The target is human oxidized purine nucleoside triphosphate hydrolase (MTH1), which breaks down oxidized nucleotides before they can enter DNA.

Target sequence: MGASRLYTLVLVLQPQRVLLGMKKRGFGAGRWNGFGGKVQEGETIEDGARRELQEESGLTVDALHKVGQIVFEFVGEPELMDVHVFCTDSIQGTPVESDEMRPCWFQLDQIPFKDMWPDDSYWFPLLLQKKKFHGYFKFQGQDTILDYTLREVDTV

Starting design, an 88-residue minibinder: LSLYTIIRTMVYMINDLIERVKKARAAGDELAGFNIRMGKQQIIELLKMLENLVEELAREEGAGSDNYKDALAAFDDVARKAEVVLNQ

The site centred on the target's helical stretch from P118 to Q129. It was flanked on one side by loop residues P15, Q16 and L108 to K114, and on the other by the strands spanning Q140 to Y148. The binder's first helix lay along the loops and the helical stretch, while its second reached from that stretch to the strands. All structures and binding effects described here were computed, not measured.

## Mutant 1: D16Y

In the binder's first helix, D16 only grazed target F113 and K114. Changing it to tyrosine was predicted to improve binding, and this mutant became the working design. The ring packed against both residues, probably covering the loop better than the short aspartate had, although binder R20 lost its hydrogen bonds to target P118 and S121.

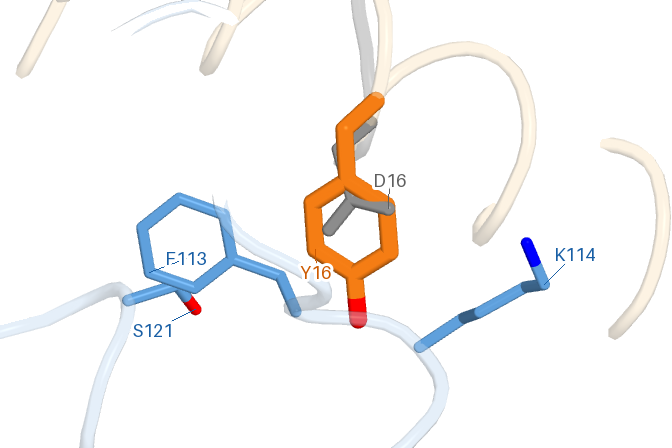
D16Y beside target F113, K114 and S121, with the old side chain gray, the new one orange and target residues blue. Here and below, any dashes link polar atoms that lie close in one sampled model; some don't hold up in repeat predictions, and the text doesn't count them.

## Mutant 2: M10I+G39L

Binder M10, in the first helix, brushed target P125 and Q129, while G39 in the second had no lasting contact. The pair was predicted to be harmless but was not kept. I10 only skimmed P125 and L39 found no steady partner, so neither seemed to add useful surface.

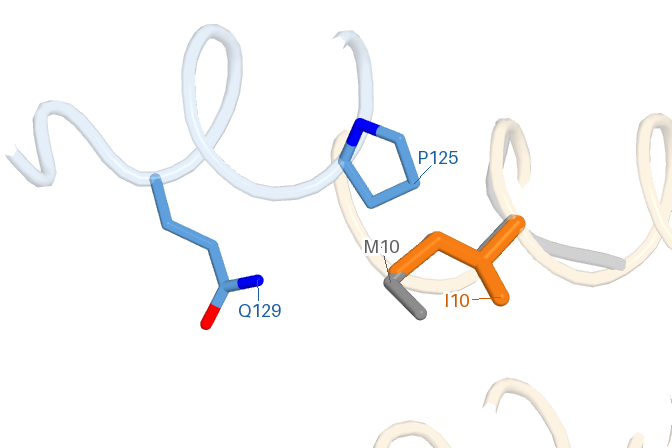
M10I with target P125 and Q129.

## Mutant 3: I6Y+Q42L

In the first helix, I6 rested on target L128 and Q129; in the second, Q42 hydrogen-bonded to target S121 and lay against Y122. Together these changes were predicted to impair binding severely, and both were dropped. The binder could not be placed reliably, so its contacts offered no explanation. A bulky tyrosine or the loss of glutamine's polar group could have contributed.

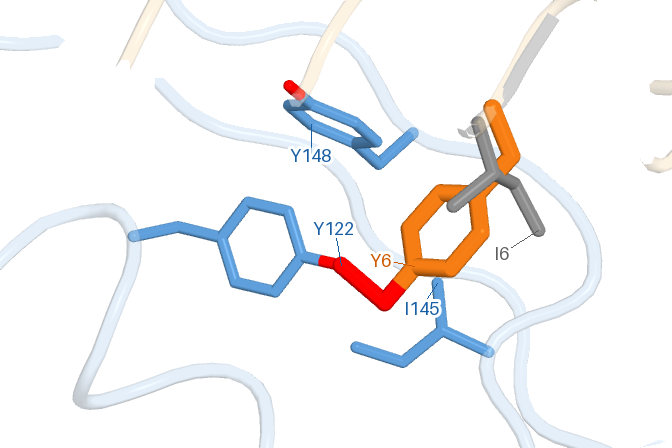
I6Y, with the old binder laid onto the new pose and target Y122, I145 and Y148 drawn.

## Mutant 4: Q41R

Q41, on the binder's second helix, packed against target Y148 and hydrogen-bonded to it. Arginine was expected to leave affinity about the same, and the working design stood. R41 formed a salt bridge with target D147 and bonded to the Y148 backbone, but binder Q42 lost its bonds to target S121, possibly cancelling the gain.

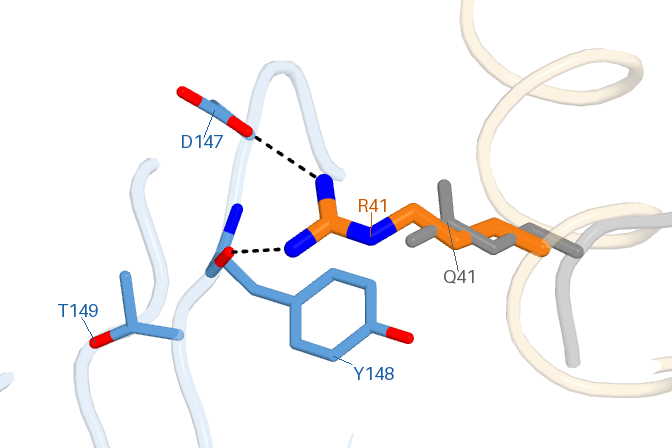
Q41R beside target D147, Y148 and T149.

## Mutant 5: Y12V+Y16D

These first-helix tyrosines shared a target loop: Y12 covered D109, Q110, I111 and F113 and bonded to the I111 backbone, while Y16 met F113 and K114. Replacing both made little difference to predicted binding, and the tyrosines stayed. V12 reached only D109, while D16 now packed against F113 and K114. New contacts from binder T5 and T9 to target L108 may have compensated, but why undoing D16Y cost so little here remained unclear.

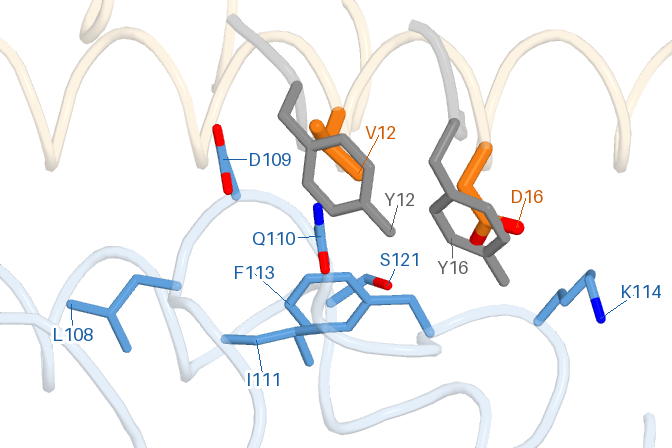
Y12V+Y16D with target L108 to I111, F113, K114 and S121.

## Mutant 6: R20W

Further along the first helix, R20 made only glancing contact with target P118, S121 and Y122. Tryptophan was predicted to be harmless and was not adopted. It settled against P118, but that extra packing apparently counted for little.

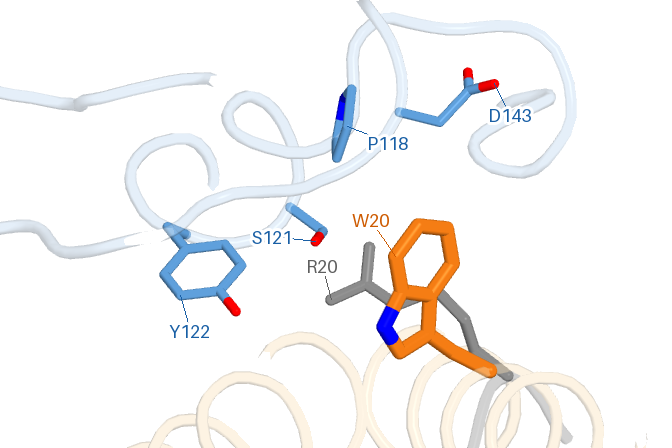
R20W among target P118, S121, Y122 and D143.

## Mutant 7: Y16H

Binder Y16 lay against target F113 and K114. With histidine, affinity was expected to hold steady, and tyrosine remained in place. H16 kept both contacts, suggesting that a smaller ring could cover this loop and that the tyrosine hydroxyl was dispensable.

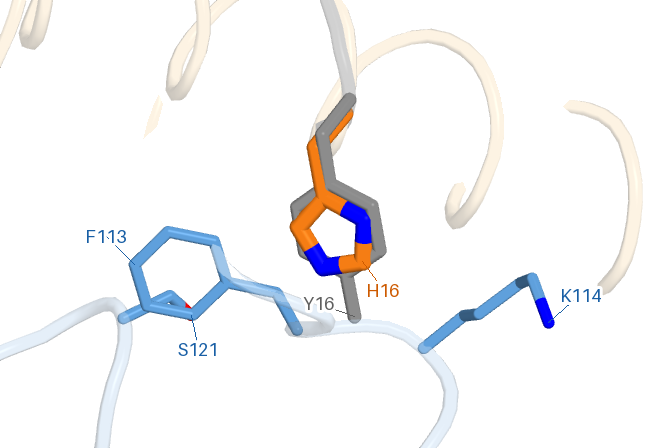
Y16H next to target F113, K114 and S121.

## Mutant 8: M38L

From the second helix, M38 leaned on target Y148. Predicted binding was essentially unchanged by leucine, which was not carried forward. L38 touched target I145 as well as Y148, but binder Q41 lost its hold on Y148, so the result may have been an even trade.

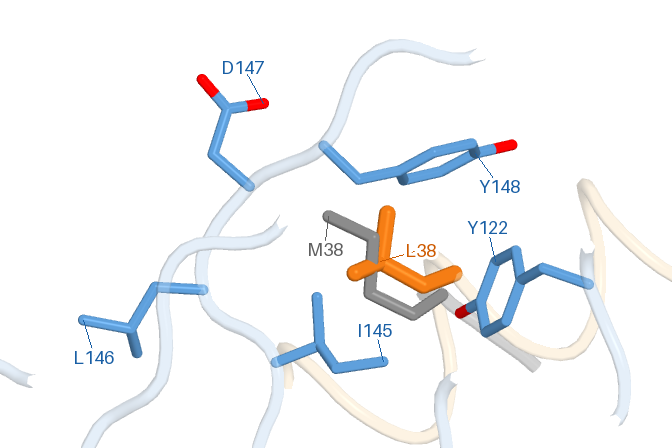
M38L with target Y122 and I145 to Y148.

## Mutant 9: Y16S

Serine replaced the binder ring that covered target F113 and K114. The change was predicted to diminish binding and was discarded. S16 scarcely reached F113, and was probably too short to supply the packing that tyrosine and histidine offered.

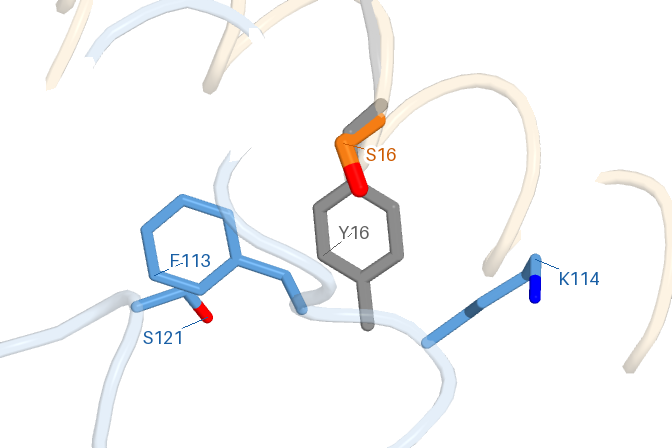
Y16S near target F113, K114 and S121.

## Mutant 10: L31D

Early in the second helix, L31 packed against Q140 and T144 on the target's strands. Aspartate was expected to reduce affinity, so leucine stayed. D31 hydrogen-bonded to both residues, but those bonds probably did not repay the cost of stripping water from a charged group. Even polar target residues can offer carbon surfaces that suit a leucine.

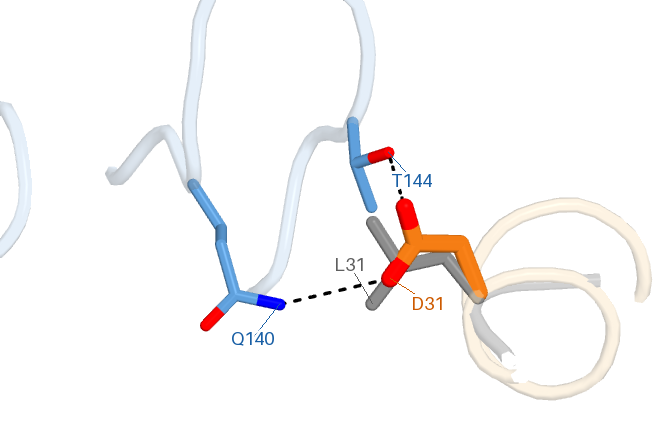
L31D facing target Q140 and T144.

## Mutant 11: L17S

L17 in the first helix lightly touched target S121. Serine was predicted to be harmless, though it was not retained. It made no steady contact with the target, suggesting that the leucine had contributed little at the interface.

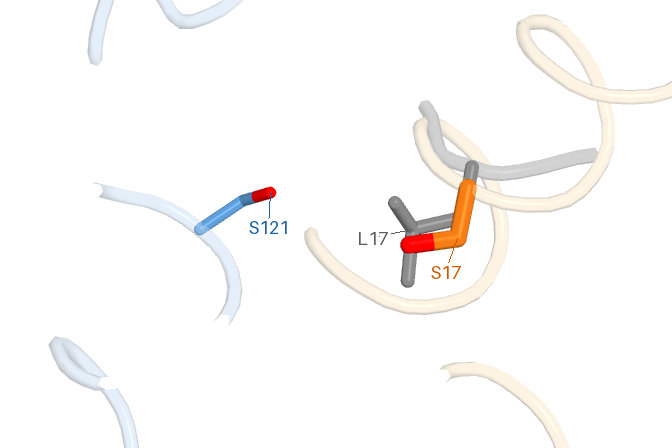
L17S beside target S121.

## Mutant 12: T5S+I6N

Near the start of the first helix, T5 hydrogen-bonded to target Q16, and I6 sat against target L128 and Q129. This pair was predicted to be very harmful and was rejected. Both new side chains kept only faint contact with those partners. Losing nonpolar packing on L128 was a plausible cause, especially as mutant 3 also replaced I6, but neither mutant isolated that position.

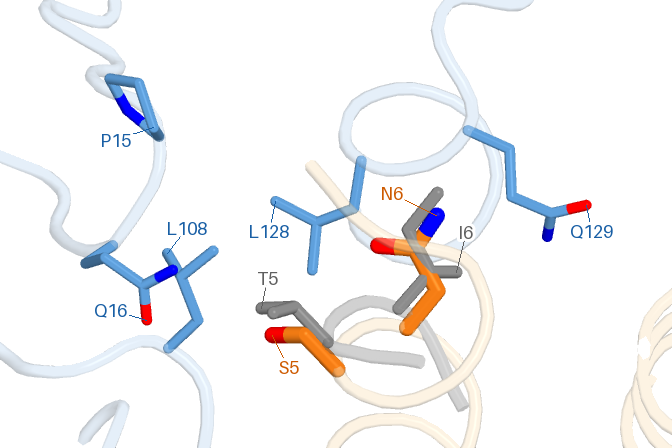
T5S+I6N with target P15, Q16, L108, L128 and Q129.

## Mutant 13: Q41R+Q42P

Of these second-helix neighbours, Q41 bonded to target Y148, while Q42 bonded to target S121 and packed against Y122. The combination was predicted to boost binding slightly and became the working design. R41 again paired with target D147, and P42 nestled against Y122 and Y148. Since Q41R alone had been neutral, the gain seemed to need the change at 42, alone or with arginine. Proline often strains a helix, but nonpolar contact with the tyrosines may have outweighed that cost.

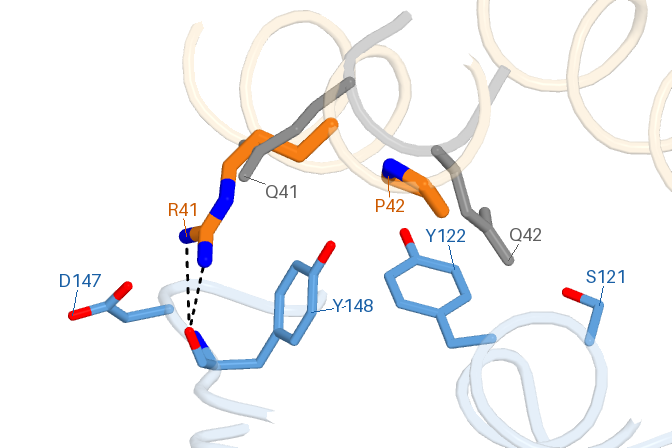
Q41R+Q42P with target S121, Y122, D147 and Y148.

## Mutant 14: M10I

In the updated working design, M10 rested on target P125. Isoleucine, now tried alone, was expected to have little effect on affinity and was not kept. It preserved the contact, so either nonpolar side chain appeared adequate against the proline ring.

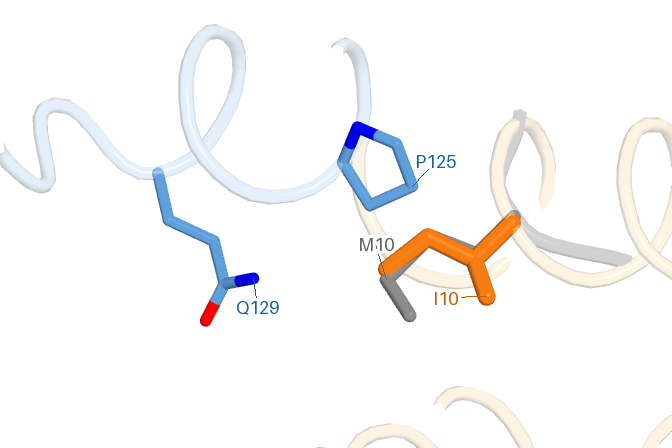
M10I alongside target P125 and Q129.

## Mutant 15: M13W

Midway along the first helix, M13 lay among target F113, S121, F124 and P125. Tryptophan was predicted to impair binding and was set aside. W13 reached further, to target I111 and L128, and bonded to the L108 backbone, but binder L1, I6 and M10 lost contact with target P15, Q129 and P125, respectively. The large ring may have nudged the helix out of place.

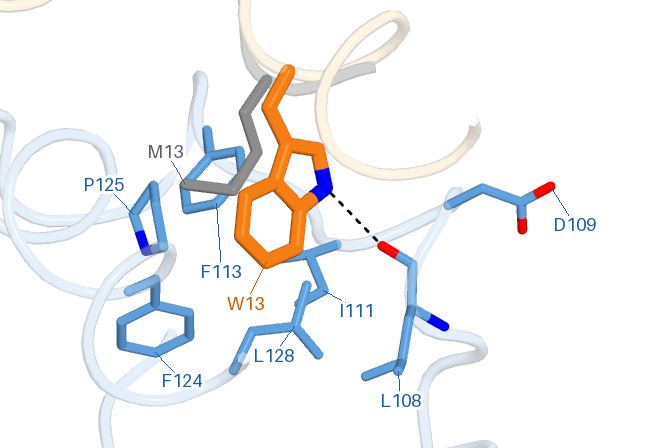
M13W amid target L108, D109, I111, F113, F124, P125 and L128.

## Mutant 16: P42M

Binder P42 sat against target Y122 and Y148. Methionine left predicted binding about level, and proline stayed. M42 met the same tyrosines, which suggested that nonpolar packing mattered more than proline's particular backbone geometry.

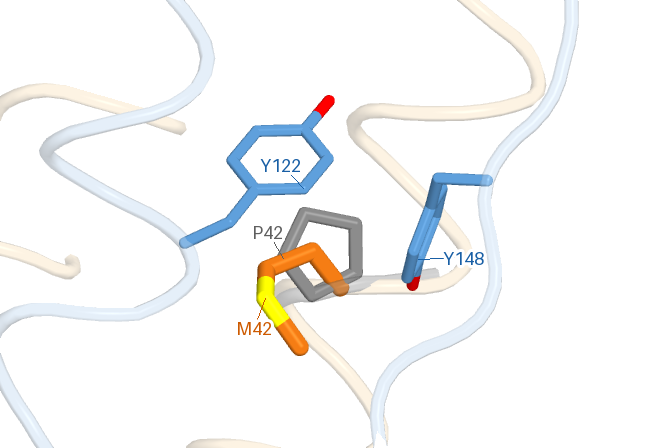
P42M with target Y122 and Y148.

## Mutant 17: M13I

Isoleucine replaced binder M13, which touched target F113, S121, F124 and P125. This change was expected to enhance affinity slightly and was carried forward. I13 kept those partners except F124, and binder R20 gained packing against target P118. A compact, less flexible side chain may have fitted more easily, though the contacts alone did not explain the gain.

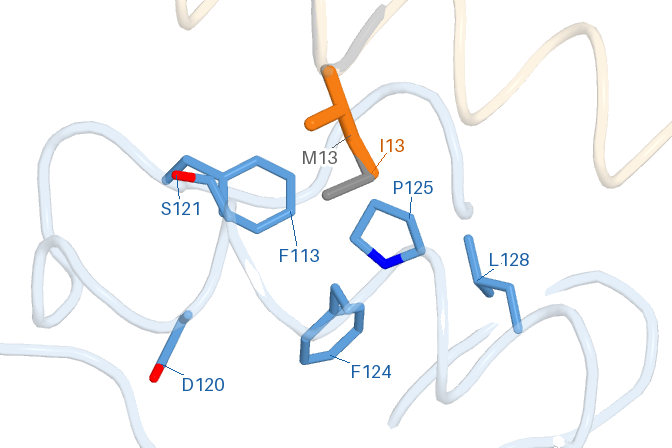
M13I amid target F113, D120, S121, F124, P125 and L128.

## The final design and what the target favored

The best design carried M13I+D16Y+Q41R+Q42P and was predicted to bind far better than the starting design.

Final sequence: LSLYTIIRTMVYIINYLIERVKKARAAGDELAGFNIRMGKRPIIELLKMLENLVEELAREEGAGSDNYKDALAAFDDVARKAEVVLNQ

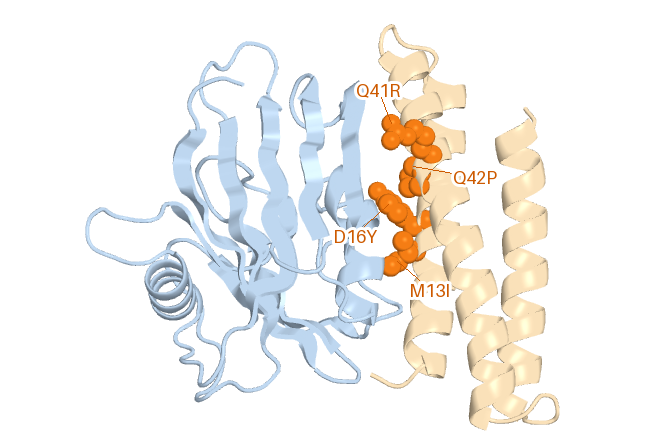
The whole final complex, with the target pale blue, the binder pale orange and side chains that differ from the start as orange spheres.

The predictions favored a largely nonpolar first-helix face, with binder I6, T9, M10 and I13 covering target L108, F113, P125 and L128. Position 13 did best with a medium-sized hydrophobic side chain, and position 16 with a ring, tyrosine or histidine, against target F113 and K114. Binder Y12 contacted that loop broadly but was not shown to be essential.

On the second helix, the predictions favored leucine at 31 against target Q140 and T144, and proline or methionine at 42 against target Y122 and Y148, alongside an arginine at 41 reaching target D147. Binder positions 10 and 38 accepted the other nonpolar residues tried, and 17 and 20 tolerated quite different ones.

The changes to avoid, as modelled, were tryptophan at 13, serine at 16 and aspartate at 31. Isoleucine remained the cautious choice at 6, since both of the largest predicted losses replaced it, though each included a second change.